Substitutions in a nanobody against a Desulfobacteraceae CRISPR-associated protein

The starting design is a nanobody (VHH) that sits against a largely helical patch of a CRISPR-associated protein from Desulfobacteraceae. All structures and binding changes here are computational predictions, not experimental observations.

Target sequence: MKKLYLMFNHTLQPEQKAWADDHFGPCRVIEMPDHLKASWGQIPSDCETLFSRLAPFRDWLDQYGKANDLVLIQGDFGATYLMVAHAVEKGLVPVYATTERKALETRMPDGTVKMEHQFRFCRFRKYGE

Starting nanobody: QVQLVETGGGLVQPGGSLKLSCAASGSGSRLGFVGWYRQAPGKQRELVATMSGRGSTNSEDSVKGRFTISRDNAKNTVYLQMNSLKPEDTAVYYCNAHLETDPFPDYWGQGTQVTVSS

Numbering runs sequentially along each chain and follows no antibody scheme. Residues belong to the binder unless marked as the target's.

In CDR1, Phe33 rests against target Leu36, Asp59, Trp60 and Tyr64. In CDR2, Ser52 and Ser56 hydrogen-bond to target Asp59, and Arg54 forms a salt bridge with it. Thr50 and framework Leu47 lie against target His35. In CDR3, His98 meets target Pro33, while Leu99 and Glu100 make backbone hydrogen bonds to target Tyr64 and Gln63, respectively. Asp102 pairs with target Arg28, and Pro103 and Phe104 gather around target Ile30.

Round 1 makes N58I in CDR2, where Asn58 has no lasting contact with the target. It would seem that N58I leaves predicted affinity far higher, and the variant replaces the starting design as the reference. Ile58 lies against target Pro56, and Ser56 now meets target Ala55 and Pro56. A branched hydrocarbon probably suits the nonpolar proline ring better than an amide does.

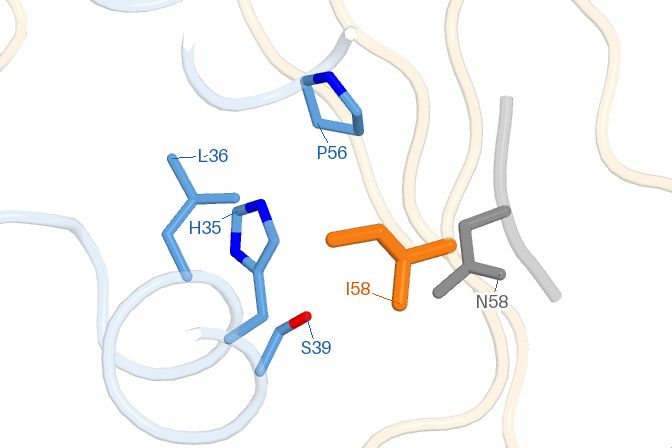
N58I near target His35, Leu36 and Pro56, with the old side chain in gray, the new one in orange and target residues in blue. Only one of the repeated predictions is pictured each time, with dashes for its possible hydrogen bonds; some don't hold up in repeat predictions, and the text doesn't count them.

Round 2 makes S52R in CDR2. Ser52 sits against target Asp59 and hydrogen-bonds to it. Honestly, the S52R mutant looks like a large step backward in the prediction, and it is dropped. No reliable pose emerges. Arginine could in principle pair with aspartate, but it is probably too long for a spot where serine already reaches.

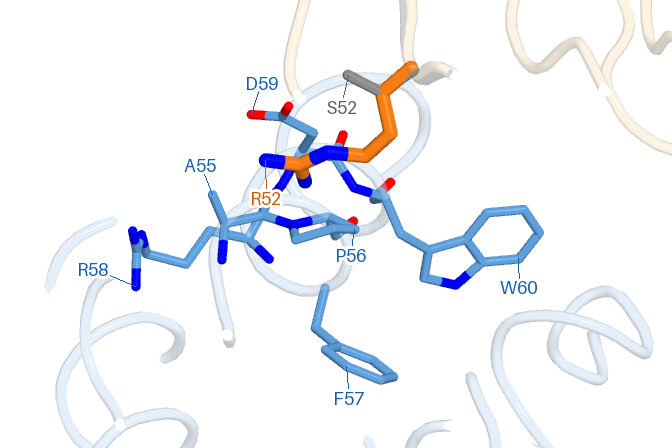
S52R laid onto the reference pose, with target Pro56, Arg58, Asp59 and Trp60.

Round 3 makes G32D in CDR1, where Gly32 only grazes target Tyr64. Per the model, G32D probably impairs recognition of the target severely, so glycine stays. The variant cannot be placed with confidence. There may be too little room here for aspartate, or too little water to solvate its charge.

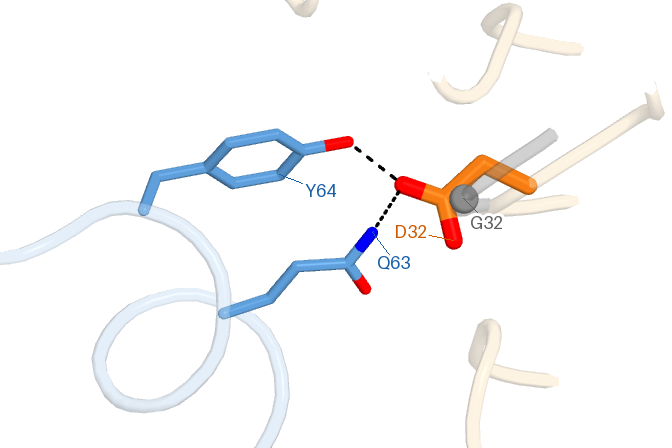
G32D beside target Gln63 and Tyr64.

Round 4 makes D102Y, at the CDR3 residue that forms a salt bridge with target Arg28. It would seem that D102Y leaves computed affinity far lower, and the reference stands. The binding pose becomes uncertain. Tyrosine is neutral, and its ring apparently cannot make up for the lost charge pair.

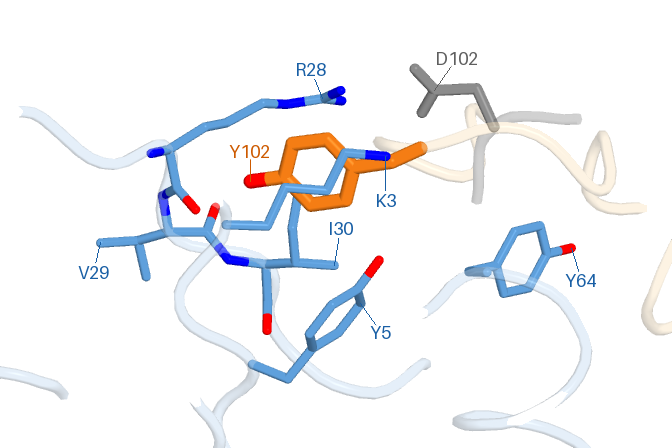
D102Y laid onto the reference pose, with target Tyr5, Arg28, Ile30 and Tyr64.

Round 5 makes G53D in CDR2, where Gly53 is just within reach of target Gln63. Honestly, the modelled G53D mutant looks like a wash, and it is not kept. Asp53 leans on target Gln63, while Phe33 loses touch with target Leu36 and Phe104 with target Glu31. The gain and the losses may cancel.

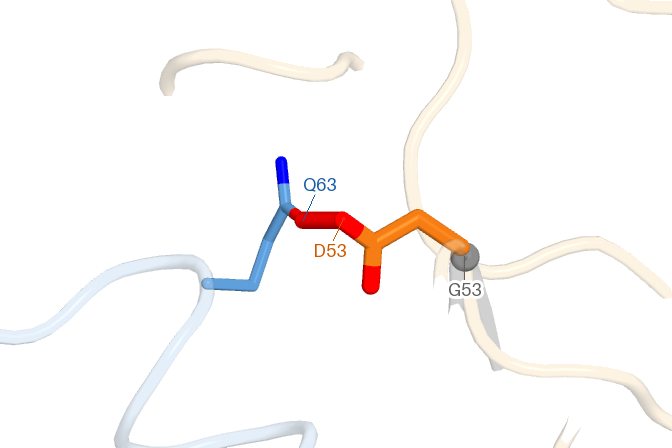
G53D beside target Gln63.

Round 6 makes L99F/F104A in CDR3. Leu99 has a backbone hydrogen bond to target Tyr64, and Phe104 covers target Ile30 and Glu31. Per the model, L99F/F104A probably impairs recognition badly, and neither substitution is kept. There is no dependable structure to inspect. Taking the ring away from target Ile30 plausibly costs hydrophobic packing, but the larger Phe99 could also disturb the loop.

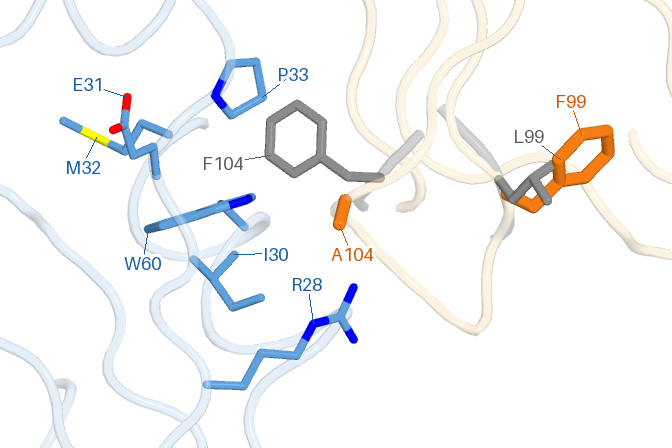
L99F/F104A with target Arg28, Ile30, Glu31 and Trp60.

Round 7 makes P103R in CDR3, where Pro103 rests on target Tyr64. It would seem that P103R leaves predicted affinity much lower, so proline stays. The model settles on no clear pose. Proline offers a compact nonpolar ring and restrains the backbone, and a flexible, charged arginine probably fills neither role.

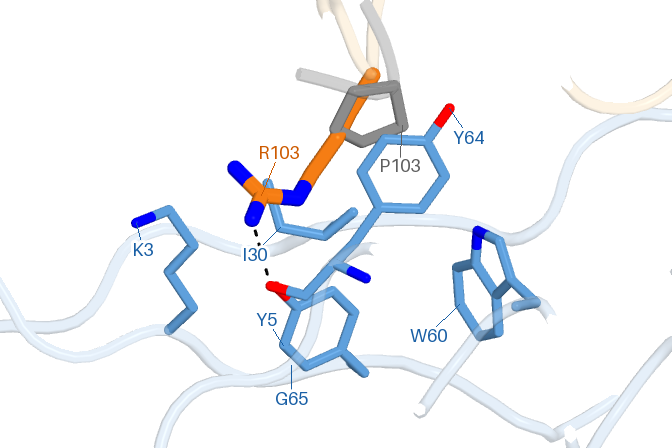
P103R among target Tyr5, Ile30, Trp60 and Tyr64.

Round 8 makes H98A/F104P in CDR3. His98 touches target Pro33, and Phe104 lies over target Ile30 and Glu31. Honestly, the H98A/F104P mutant looks like a major setback in computed binding, and it is discarded. Its placement is unresolved. Both aromatic rings are gone, and proline may reshape the loop, though the effects of the two substitutions cannot be separated.

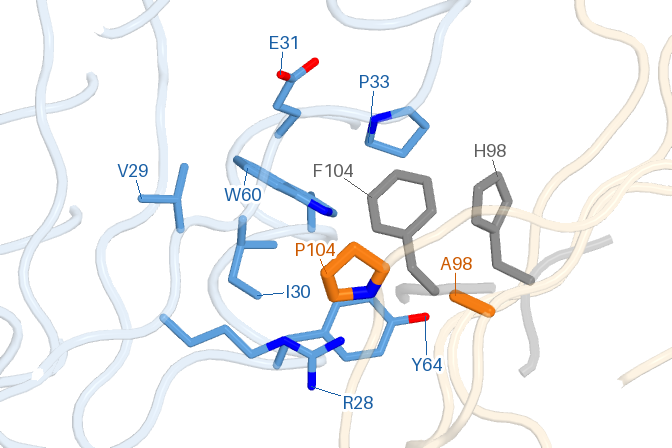
H98A/F104P with target Ile30, Glu31, Pro33 and Trp60.

Round 9 makes L99I in CDR3, where Leu99 engages target Tyr64 through a backbone hydrogen bond. Per the model, L99I probably enhances recognition of the target, and it joins N58I in the reference. Ile99 keeps the same bond. Elsewhere, Phe104 reaches target Trp60, and Arg54 gains a salt bridge to target Asp62 while coming close to the like charge of target Lys90. Phe33 loses contact with target Leu36. The contact at position 99 does not explain the gain, but branching nearer the backbone may shift how the binder sits.

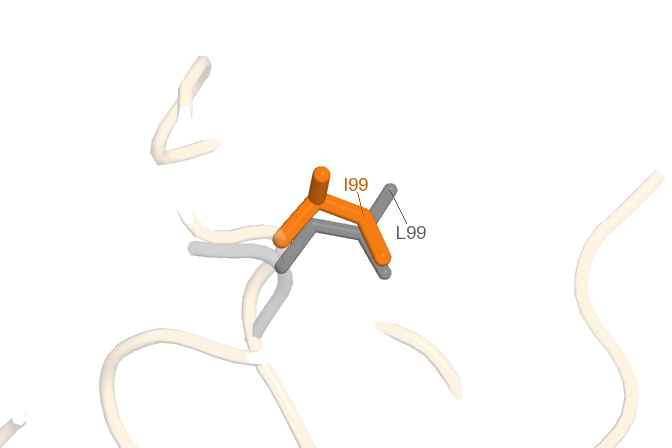
L99I, with no target residue close enough to be drawn.

Round 10 makes P103V in CDR3. In the current reference, Pro103 nestles among target Ile30, Trp60 and Tyr64. It would seem that P103V leaves modelled affinity far lower, and the reference is unchanged. No trustworthy pose is found. Valine is also small and nonpolar, which suggests that proline's ring shape or backbone restraint matters beyond hydrophobicity.

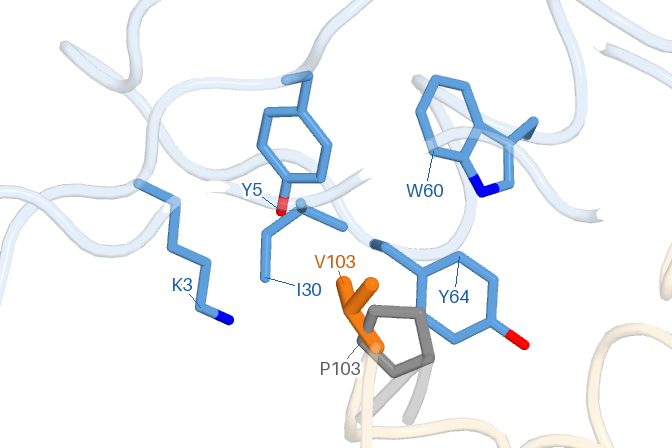
P103V among target Ile30, Trp60 and Tyr64.

Round 11 makes G53S, at the CDR2 glycine that brushes target Gln63. Honestly, the G53S mutant looks like a wash in the prediction, so Gly53 remains. Ser53 hydrogen-bonds to target Gln63, perhaps merely replacing a bond to water. As with aspartate here, an added contact brings no clear predicted benefit.

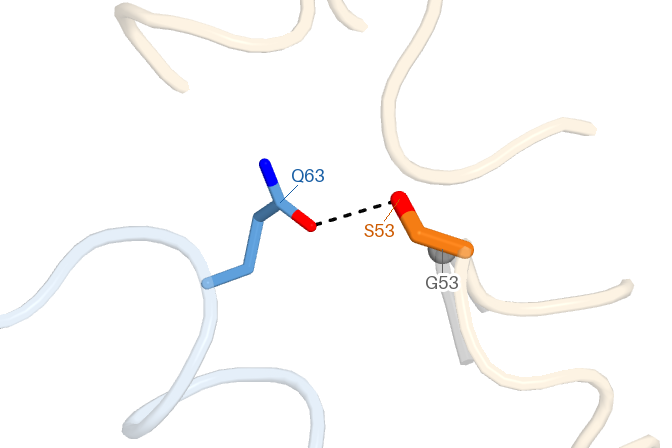
G53S beside target Gln63.

Round 12 makes G32L in CDR1, where Gly32 now skims target Gln63 and Tyr64. Per the model, G32L probably weakens recognition greatly, and it is set aside. The complex has no well-defined arrangement. With both nonpolar leucine and charged aspartate faring poorly, side-chain size is the likelier shared cause.

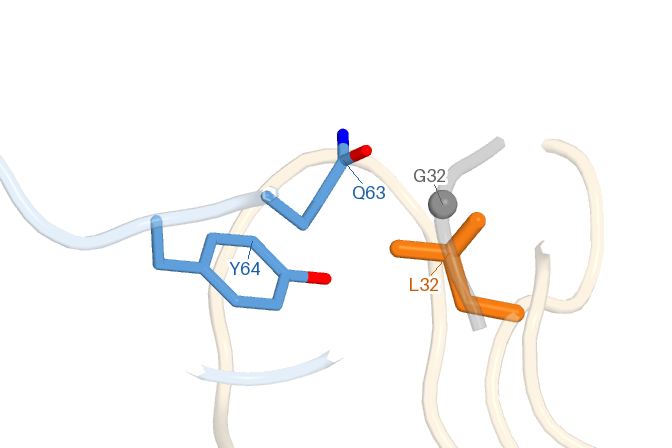
G32L beside target Gln63 and Tyr64.

Round 13 makes F33L/P103M, spanning CDR1 and CDR3. Both original residues touch target Trp60 and Tyr64, with Phe33 also on target Asp59 and Pro103 on target Ile30. It would seem that F33L/P103M leaves expected affinity far lower, and both are dropped. The pose is too uncertain to read. Flexible chains may fit this aromatic patch less well than rings, though either substitution could be responsible.

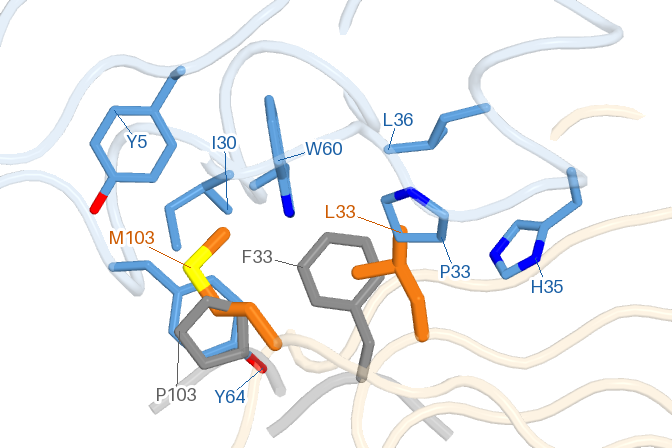
F33L/P103M with target Ile30, Leu36, Trp60 and Tyr64.

Round 14 makes E100D in CDR3, where Glu100 has a backbone hydrogen bond to target Gln63. Honestly, the computed E100D mutant looks about level with the reference, which keeps glutamate. Asp100 preserves the bond and the charge. A backbone contact probably depends little on this small change in side-chain length.

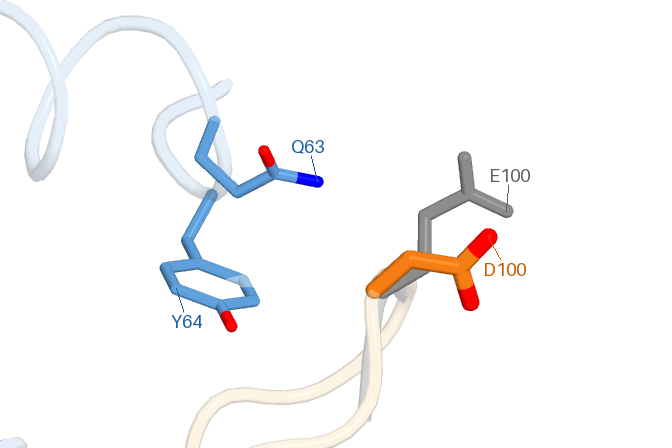
E100D beside target Gln63 and Tyr64.

Round 15 makes D102V, replacing the CDR3 salt-bridge partner of target Arg28. Per the model, D102V probably impairs recognition sharply, so aspartate stays. No convincing pose results. Valine and tyrosine differ greatly in size yet fare alike here, which points to the missing carboxylate as the likely problem.

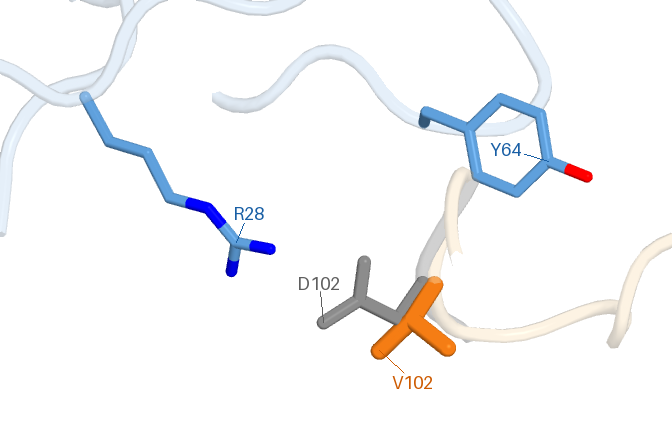
D102V with target Arg28 and Tyr64.

Round 16 makes G32A/S56Y. Gly32 in CDR1 lightly touches target Gln63 and Tyr64, while Ser56 in CDR2 lies against target Ala55 and Pro56 and hydrogen-bonds to target Asp59. Honestly, the G32A/S56Y mutant looks like an improvement in predicted binding, and both substitutions enter the reference. Ala32 rests on target Gln63, and Tyr56 retains only the contact with target Ala55. Arg54 regains its salt bridge to target Asp59, while Tyr37 and Thr50 lose hydrogen bonds to target His35. A methyl group may fit where larger groups do not, and the tyrosine ring may cover more of the helix, but neither substitution is tested alone.

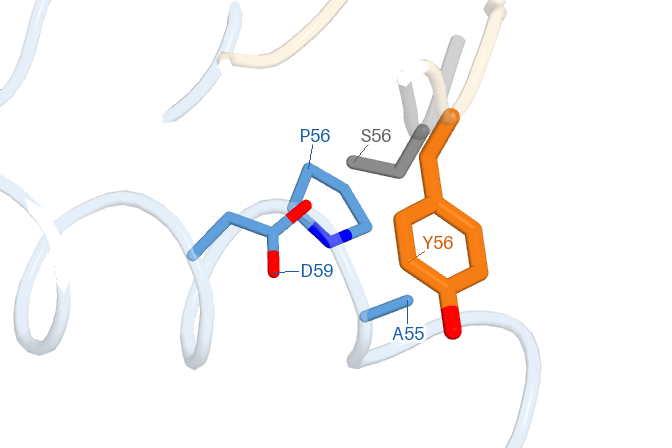
S56Y with target Ala55, Pro56 and Asp59.

Round 17 makes T50D/D102E. Thr50 in CDR2 lies against target His35, and Asp102 in CDR3 pairs with target Arg28. It would seem that T50D/D102E leaves predicted affinity much lower, and the pair is not carried forward. The model cannot position the variant reliably. Asp50 may bury a charge, or the longer Glu102 may misalign the salt bridge, and this round cannot distinguish the two.

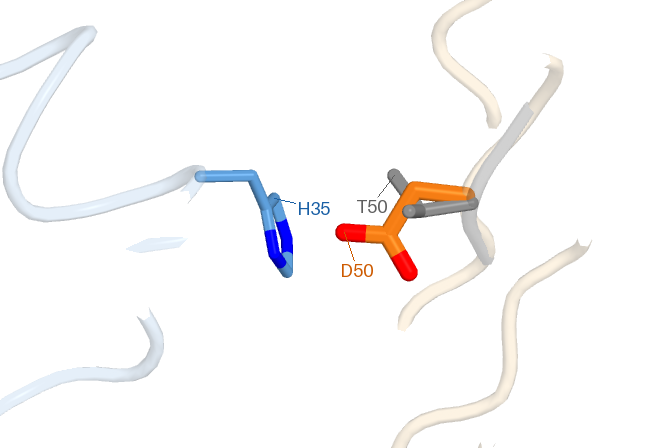
T50D laid onto the reference pose, beside target His35.

Round 18 makes F33W in CDR1, where Phe33 presses against target Asp59, Trp60 and Tyr64. Per the model, F33W probably impairs recognition by a wide margin, so phenylalanine stays. Trp33 hydrogen-bonds to target His35 and touches target His35, Leu36, Pro56, Asp59 and Trp60, but no longer target Tyr64. The broader contacts do not explain the drop. Losing the tyrosine contact, or crowding by the larger ring, may outweigh them.

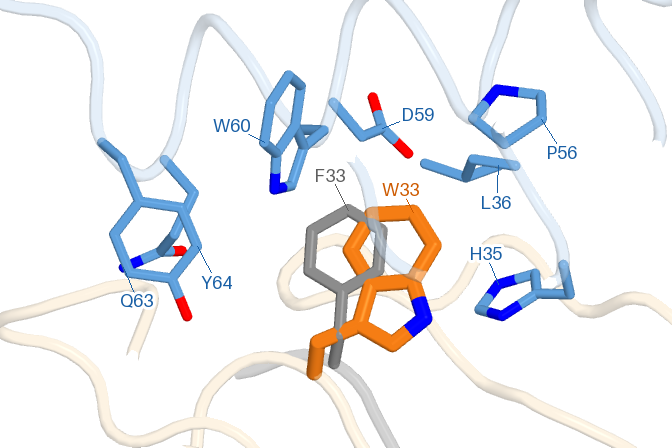
F33W among target His35, Leu36, Pro56, Asp59, Trp60 and Tyr64.

The best design overall carries G32A/S56Y/N58I/L99I. It is predicted to bind far better than the starting design, and its interface is modelled with confidence.

Final nanobody: QVQLVETGGGLVQPGGSLKLSCAASGSGSRLAFVGWYRQAPGKQRELVATMSGRGYTISEDSVKGRFTISRDNAKNTVYLQMNSLKPEDTAVYYCNAHIETDPFPDYWGQGTQVTVSS

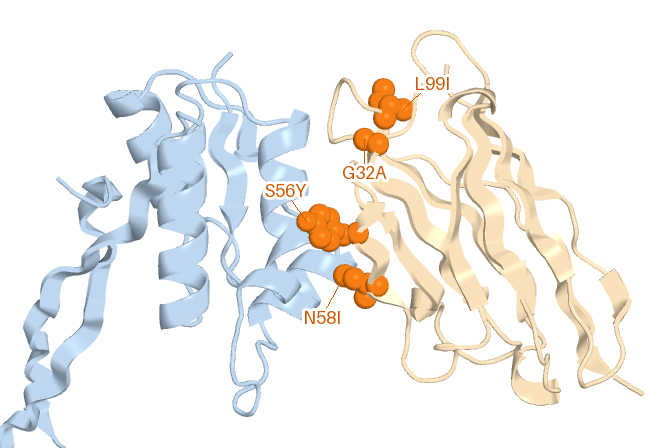
The whole final complex, with the target in pale blue, the binder in pale orange and the G32A/S56Y/N58I/L99I side chains as orange spheres.

The predictions favor a binder that fits rings closely onto the target's hydrophobic patch of Ile30, Trp60 and Tyr64. Phe33, Pro103 and Phe104 do this, with His98 alongside on target Pro33 and Trp60. Single substitutions support keeping Phe33 and Pro103, whereas the case for His98 and Phe104 rests on contacts and paired changes. Around this core, the favored polar partners are Asp102 for target Arg28 and the small Ser52 for target Asp59. Arg54, which is never varied, pairs with target Asp59 and Asp62.

The predicted gains come from positions next to that core. Isoleucine is favored at binder positions 58 and 99, although the contact between Ile58 and target Pro56 is not evident in the final complex. Ala32 and Tyr56 are favored as a pair. Positions 53 and 100 tolerate the modest changes tried, without clear benefit. The predictions argue against side chains larger than alanine at 32, tryptophan at 33, arginine at 52, neutral residues at 102 and replacing Pro103. They also give no automatic reward for extra contacts, which seem to matter less on this surface than a side chain of suitable size and shape.